# A nanobody against a Micrarchaeota winged helix-turn-helix protein

The target, a winged helix-turn-helix domain-containing protein from unclassified Candidatus Micrarchaeota, possibly one domain of it: MVSIEQYFGECAGVIWRALNGKAPQSLSQLSRSTKLSPARLNAGLGWLAREGKLQVDGDAPLRYRFSLK

The starting nanobody: DVQLVESGGGLVQPGGSLRLSCAYSGSISSSFFIDWYRQAPGKERELVAGIWRLSFETADSTNYADSVKGRFTISRDSAKNTVYLQMNSLKPEDTAVYYCNANFYYRSRYYSYWGQGTQVTVSS

Folding the sequences together gives this model.
Amino acid sequence: MVSIEQYFGECAGVIWRALNGKAPQSLSQLSRSTKLSPARLNAGLGWLAREGKLQVDGDAPLRYRFSLK
Amino acid sequence: DVQLVESGGGLVQPGGSLRLSCAYSGSISSSFFIDWYRQAPGKERELVAGIWRLSFETADSTNYADSVKGRFTISRDSAKNTVYLQMNSLKPEDTAVYYCNANFYYRSRYYSYWGQGTQVTVSS
Repeated sequence: MVSIEQYFGECAGVIWRALNGKAPQSLSQLSRSTKLSPARLNAGLGWLAREGKLQVDGDAPLRYRFSLK
Repeated sequence: DVQLVESGGGLVQPGGSLRLSCAYSGSISSSFFIDWYRQAPGKERELVAGIWRLSFETADSTNYADSVKGRFTISRDSAKNTVYLQMNSLKPEDTAVYYCNANFYYRSRYYSYWGQGTQVTVSS
């Protein structure tokens, strides 16, 4: 049985790995590189954002490009 | 902490094949990534291939650098705690030191551990 914290933390980990040392990526680029469903992608992004680890460029969510702080 | 031991490197002619092994041990999260990187002389280290499985999934996920797709295959034998990199159709530009890397998220931190590397030389 996977705990809620483990589930969301693991989604965050996949995204962290995809962003580490890389240029900023859009949601669609991250979806392809992480192979996470949209729901899991947003869950992991929310987790990283709450931890203060994300930097975003763009003025609206659909145009965001993500990188690590 | 995690320990990684690479093996299987060597000298091979162009068009040849090698299989690298990465034996991992130690305190590792139930969900972790094993990545192969390589570094040629005078170049930056680059990702070659990675393999991972999320604890809520039943199958491994993999990814590859464009330069090795179709030639290299990463696989895992969980019973032996070993990840393999099968390298076919080797080219001189594949010459590099190949490093195994374990990385994972645990208790709000990201961890990364490296092996010592194994030399692969592709030369006629």

The site was largely helical. The binder's CDR1 lay over target Glu10, Gly13, Val14 and Arg17, with binder Asp35 forming a salt bridge to that arginine. CDR2 reached target Gln6, Tyr7, Glu10 and Arg40, while CDR3 met Trp16, Glu51 and Lys53.

Residues are numbered sequentially along each chain, not by an antibody scheme. All structures and binding effects described here were computed, and none was measured. Each design was built on and compared with the best one so far, which I call the template.

## CDR1 and CDR3 on the helical face

The first design changed the binder by p.Ser31Asn, p.Phe33Arg and p.Tyr105Ala. What followed was a large predicted impairment of binding, with no reliable docking. Binder Ser31 had touched target Glu10, Phe33 had covered Gly13, Val14 and Arg17, and Tyr105 had lain against Gly13 and hydrogen-bonded to Glu51. Removing two rings while bringing a positive charge near target Arg17 could explain it, but the effects could not be separated.

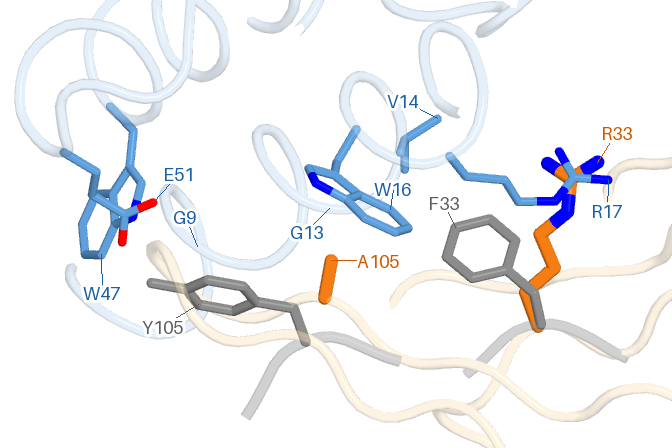
Binder p.Tyr105Ala and p.Phe33Arg laid onto the template's pose near target Gly13, Val14, Arg17 and Glu51, with old side chains gray, new ones orange and target residues blue. Only one of the repeated predictions is pictured each time, with dashes for its possible hydrogen bonds; the discussion ignores those that don't recur across predictions.

The prediction for p.Asn103Gln, p.Phe104Asn and p.Ser108Asn together was stronger binding. The longer binder Gln103 rested against target Arg17, which asparagine had only grazed, while position 104 made no lasting contact in either form. Binder Ser108 had made a backbone hydrogen bond to target Lys53; Asn108 bonded to Lys53 and also engaged Glu51 through packing and a backbone bond. Binder Tyr106 and Arg107 gained contacts too, although Ser31 left target Glu10. CDR3 seemed better seated as a whole, and all three mutations entered the template.

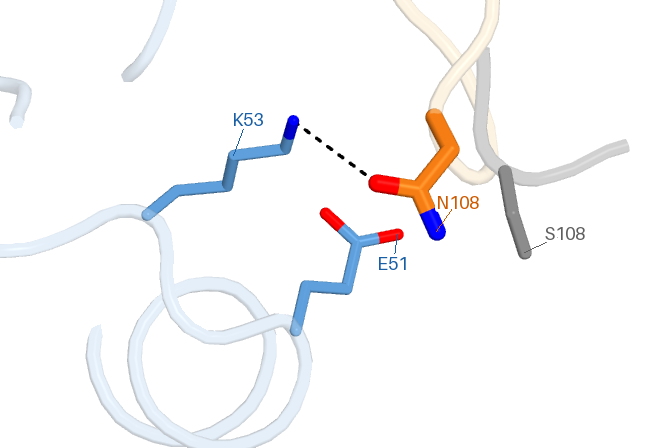
Binder p.Ser108Asn beside target Glu51 and Lys53.

Combining p.Phe33Leu, p.Phe56Arg and p.Tyr105Asn was likely a severe setback, and the model could not place this binder with confidence. Binder Phe33 had covered target Val14 and Arg17, Phe56 had met Val2, Tyr7 and Arg40, and Tyr105 had fitted among Gly13, Trp16, Leu48 and Glu51. Lost aromatic surface and a new arginine near target Arg40 were both plausible causes.

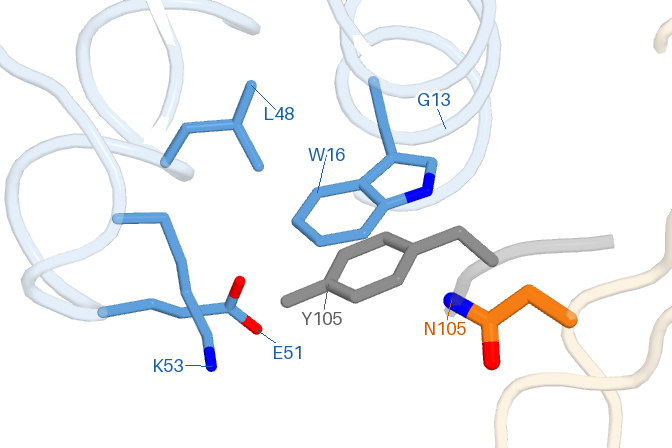
Binder p.Tyr105Asn laid onto the template's pose among target Gly13, Trp16, Leu48, Glu51 and Lys53.

## CDR2 and the surroundings of target Trp16 and Arg17

With p.Phe56Trp present, the binder's hold on the target was expected to stay about the same. The larger ring kept target Val2, Tyr7 and Arg40 and added Glu10 and Cys11. However, binder Glu57 lost its salt bridge to target Arg40, and binder Arg107 left target Trp47. Gains and losses perhaps cancelled, and the template kept phenylalanine.

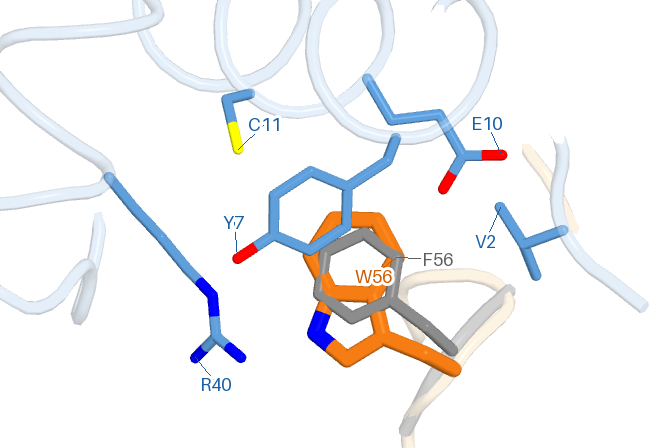
Binder p.Phe56Trp among target Val2, Tyr7, Glu10, Cys11 and Arg40.

Where p.Gly50Glu, p.Trp52Gln and p.Gln103Glu were made, predicted affinity fell steeply and no dependable complex emerged. All three binder positions had bordered target Arg17, with Trp52 also reaching Lys35. Acids beside an arginine look attractive, but binder Asp35 already paired with it. Crowded negative charge or the loss of the tryptophan may have outweighed any attraction.

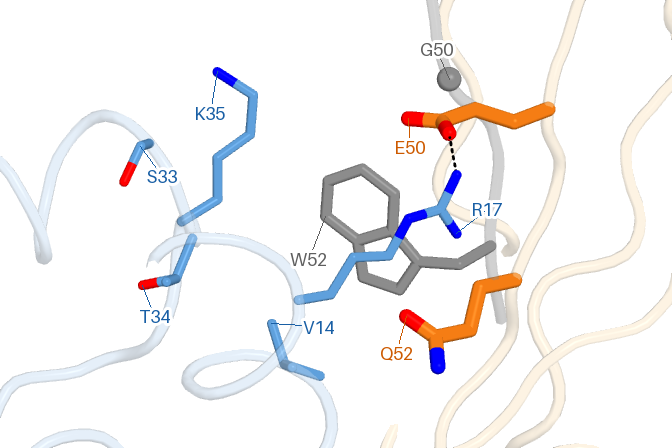
Binder p.Trp52Gln and p.Gly50Glu near target Val14, Arg17, Thr34 and Lys35.

The modelled grip of the p.Tyr110Ala variant tightened. Binder Tyr110 had leaned on target Trp16 and hydrogen-bonded to Asn20, and alanine kept only the Trp16 contact. Binder Gln103 took up a bond to Asn20 while leaving Arg17, binder Asn63 bonded to the backbone of target Ser33, and binder Tyr105 reached target Lys53. I suspect the smaller side chain let its neighbours settle. This design became the template.

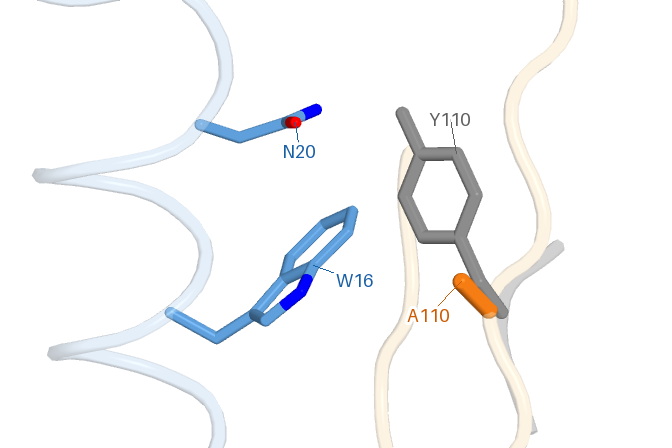
Binder p.Tyr110Ala beside target Trp16 and Asn20.

The binder was next changed by p.Ser55Asp, and the computed result was impaired binding. Binder Ser55 had hydrogen-bonded to target Gln6 and Glu10. Aspartate kept the Gln6 bond and the backbone bond to Glu10, but replaced the other Glu10 bond with a close approach of like charges. Binder Leu54 also lost touch with Glu10. Repulsion was the natural explanation, and serine stayed.

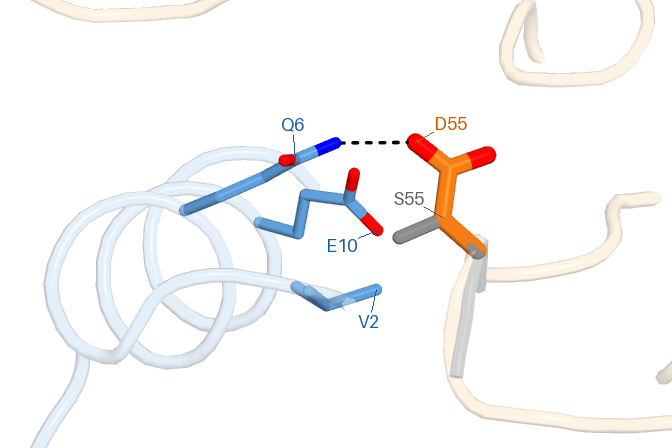
Binder p.Ser55Asp near target Val2, Gln6 and Glu10.

By the model's estimate, p.Gly50Tyr strengthened binding. Glycine had scarcely reached target Arg17, whereas tyrosine lay against it, as aromatic rings often do with arginine. Binder Gln103 gained a hydrogen bond to Arg17, and binder Ser31 and Phe56 picked up target Glu10 and Cys11, respectively. In exchange, binder Trp52 left target Val14 and Arg17, and Phe33 left Gly13. The ring apparently filled spare room and rearranged its surroundings, and it was carried forward.

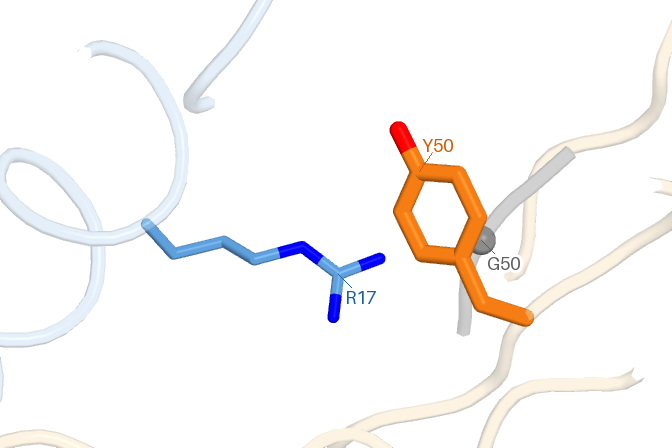
Binder p.Gly50Tyr beside target Arg17.

## The CDR2 tip at target Tyr7, Glu10 and Arg40

Tried on this newer template, p.Phe56Trp was likely a wash. Both rings met target Tyr7, Cys11 and Arg40, and tryptophan added Glu10. The extra surface brought no clear predicted benefit, so the template stood.

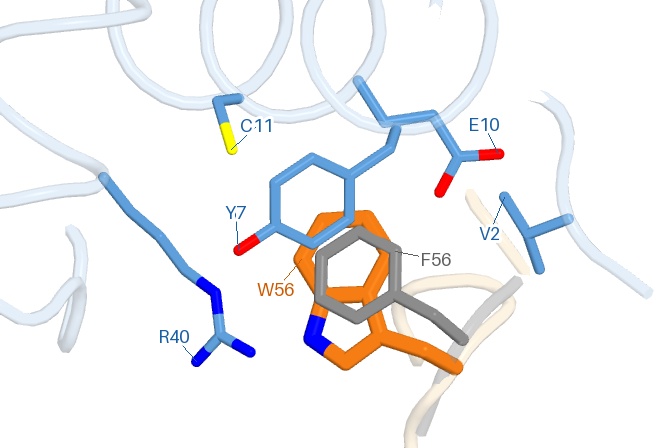
Binder p.Phe56Trp with target Tyr7, Glu10, Cys11 and Arg40.

Once p.Phe56His was present, the binder's hold was predicted to loosen. Histidine kept target Tyr7 and Arg40 and even hydrogen-bonded to the arginine, while binder Ser55 gained target Val2, but the Cys11 contact went. Since phenylalanine and tryptophan had fared alike, I inferred that this patch preferred a large hydrophobic ring to a smaller polar one. The mutation was dropped.

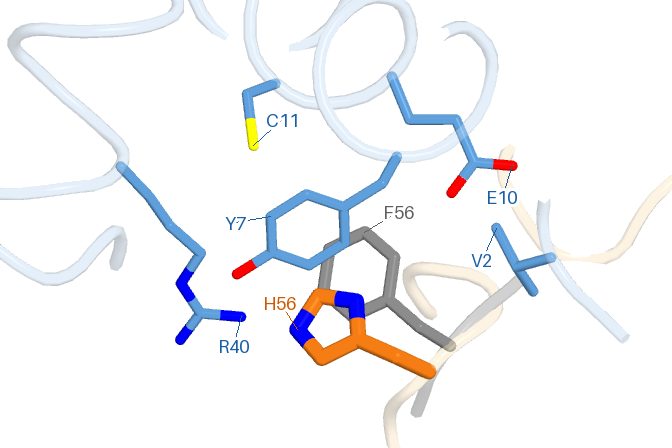
Binder p.Phe56His near target Tyr7, Cys11 and Arg40.

Where p.Ser55Asp, p.Phe56Trp and p.Tyr106Gln were combined, computed affinity dropped sharply. Binder Asp55 again brought its charge up to target Glu10, while Trp56 kept the phenylalanine's partners and added Val2. Binder Tyr106 had rested on target Gln6 and Gly9, but glutamine found no stable partner, and binder Gln103 left target Trp16. Losing the tyrosine may have compounded the repulsion, although that mutation was never tested alone.

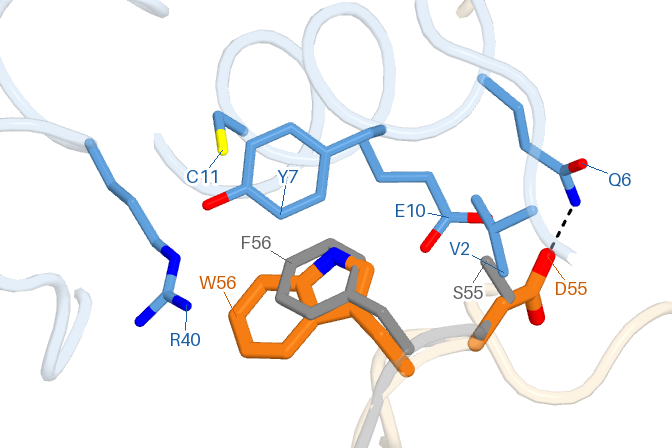
Binder p.Phe56Trp and p.Ser55Asp near target Val2, Gln6, Tyr7, Glu10 and Arg40.

The predicted grip of the variant carrying p.Ser31Tyr, p.Ser55Asp and p.Phe56Trp loosened. Binder Tyr31 touched target Glu10 as serine had, and Trp56 added Val2 and Glu10. Binder Asp55 once more set acid against acid at Glu10, which made it the likeliest cause given its effect alone. The template was unchanged.

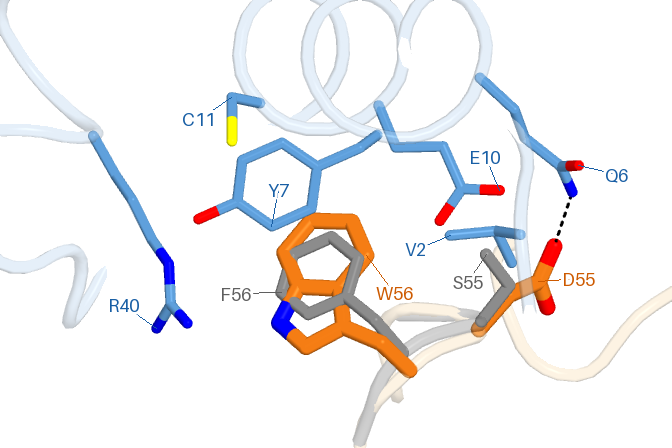
Binder p.Phe56Trp and p.Ser55Asp with target Gln6, Tyr7, Glu10, Cys11 and Arg40.

## The loops around target Glu5, Glu10 and Glu51

Another design changed the binder by p.Trp52Tyr, p.Arg107Gly and p.Asn108Gly, with no net effect on predicted binding. Binder Trp52 had contacted target Lys35, whereas tyrosine only brushed Val14 and Thr34, and binder Thr62 lost its backbone bond to Lys35. Binder Gly107 gave up the arginine's salt bridge to target Glu5. Gly108 lost the packing against target Glu51 but kept the backbone bond, which needs no side chain. Binder Phe56 gained target Val2, yet the contacts did not really explain why the losses cost so little. The template stayed.

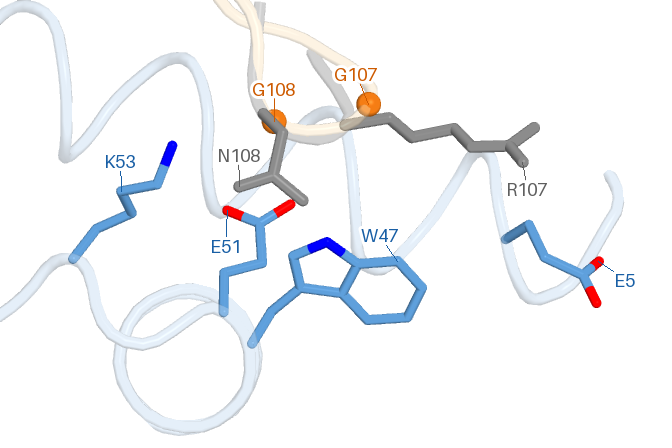
Binder p.Asn108Gly and p.Arg107Gly near target Glu5, Trp47, Glu51 and Lys53.

The calculation suggested that p.Tyr106Lys, p.Arg107Ser and p.Asn108Arg greatly weakened binding, leaving no trustworthy binding mode. Binder Tyr106 had covered target Gln6 and Gly9, Arg107 had paired with Glu5, and Asn108 had engaged Glu51. Because glycines had just been tolerated at 107 and 108, I suspected the loss of Tyr106, though a bulky arginine at 108 could also have interfered.

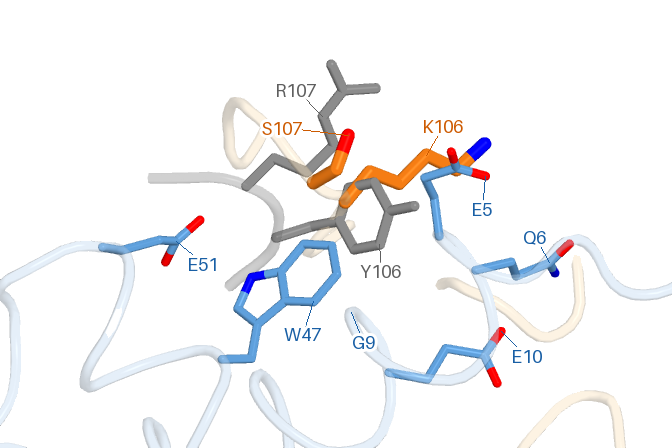
Binder p.Tyr106Lys and p.Arg107Ser near target Glu5, Gln6, Gly9 and Glu10.

The single mutation p.Tyr105Gly was likely a major setback, and the complex could no longer be modelled with confidence. Binder Tyr105 had nestled among target Gly13, Trp16, Leu48 and Glu51 and hydrogen-bonded to the glutamate. A glycine in a target helix leaves room for a ring to lie close, and removing that ring presumably emptied the space and made CDR3 more flexible. This isolated a position also mutated in the first and third designs.

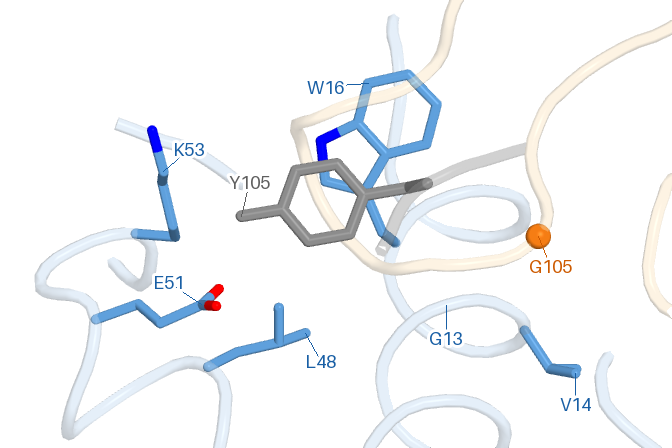
Binder p.Tyr105Gly laid onto the template's pose among target Gly13, Trp16, Leu48 and Glu51.

With p.Ser31Tyr, p.Trp52Tyr and p.Phe56Trp all present, the binder's hold was expected to tighten. Binder Tyr31 kept the contact with target Glu10, Trp56 extended to that residue too, and Ser55 gained target Val2. Binder Tyr52 traded target Lys35 for faint contact with Val14 and Thr34, and binder Thr62 again lost its bond to Lys35. More aromatic surface around Glu10, with no acid facing it, may have helped, but no one mutation could be credited. All three were kept.

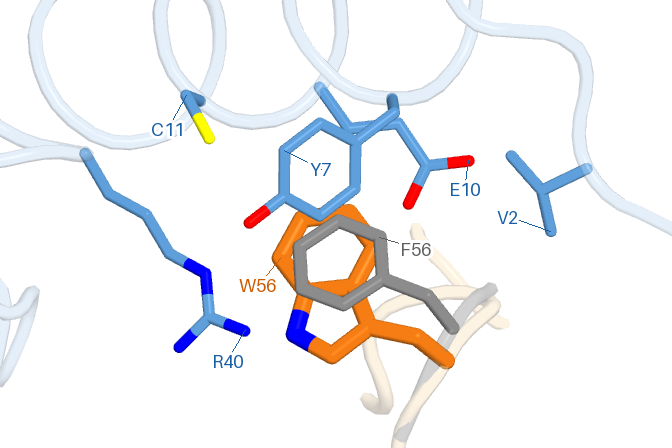
Binder p.Phe56Trp against target Tyr7, Glu10, Cys11 and Arg40.

## What the target wants from a binder

That last design was the best overall, with a confidently modelled interface and far better predicted binding than the start. It carried p.Ser31Tyr, p.Gly50Tyr, p.Trp52Tyr, p.Phe56Trp, p.Asn103Gln, p.Phe104Asn, p.Ser108Asn and p.Tyr110Ala.

Its sequence: DVQLVESGGGLVQPGGSLRLSCAYSGSISSYFFIDWYRQAPGKERELVAYIYRLSWETADSTNYADSVKGRFTISRDSAKNTVYLQMNSLKPEDTAVYYCNAQNYYRNRAYSYWGQGTQVTVSS

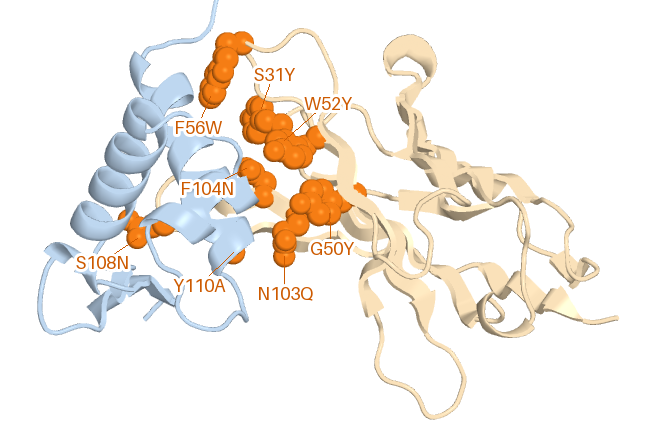
The final complex, with the target pale blue, the binder pale orange and side chains that differ from the start as orange spheres.

The predictions favored aromatic rings spread over the target's helical face. The clearest case was binder Tyr105, set among target Gly13, Trp16 and Leu48 and bonded to Glu51. Binder position 56 suited phenylalanine or tryptophan against target Tyr7, Cys11 and Arg40. Binder Phe33 over target Val14 and Arg17, and Tyr106 over Gly9, also looked worth keeping, though both were changed only in combinations.

Around target Arg17, the favored designs kept the salt bridge from binder Asp35, with neutral Gln103 and a tyrosine at 50, although that ring was not among the final model's contacts. At target Glu10, the predictions preferred a neutral hydrogen-bond donor, binder Ser55. Small side chains suited the edge: alanine beat tyrosine at binder position 110, and glycines were tolerated at 107 and 108 in one combination.

The predictions argued against an acid at binder position 55, a smaller polar ring at 56 and, less certainly, extra acids around target Arg17. Above all, they argued against removing the ring of binder Tyr105.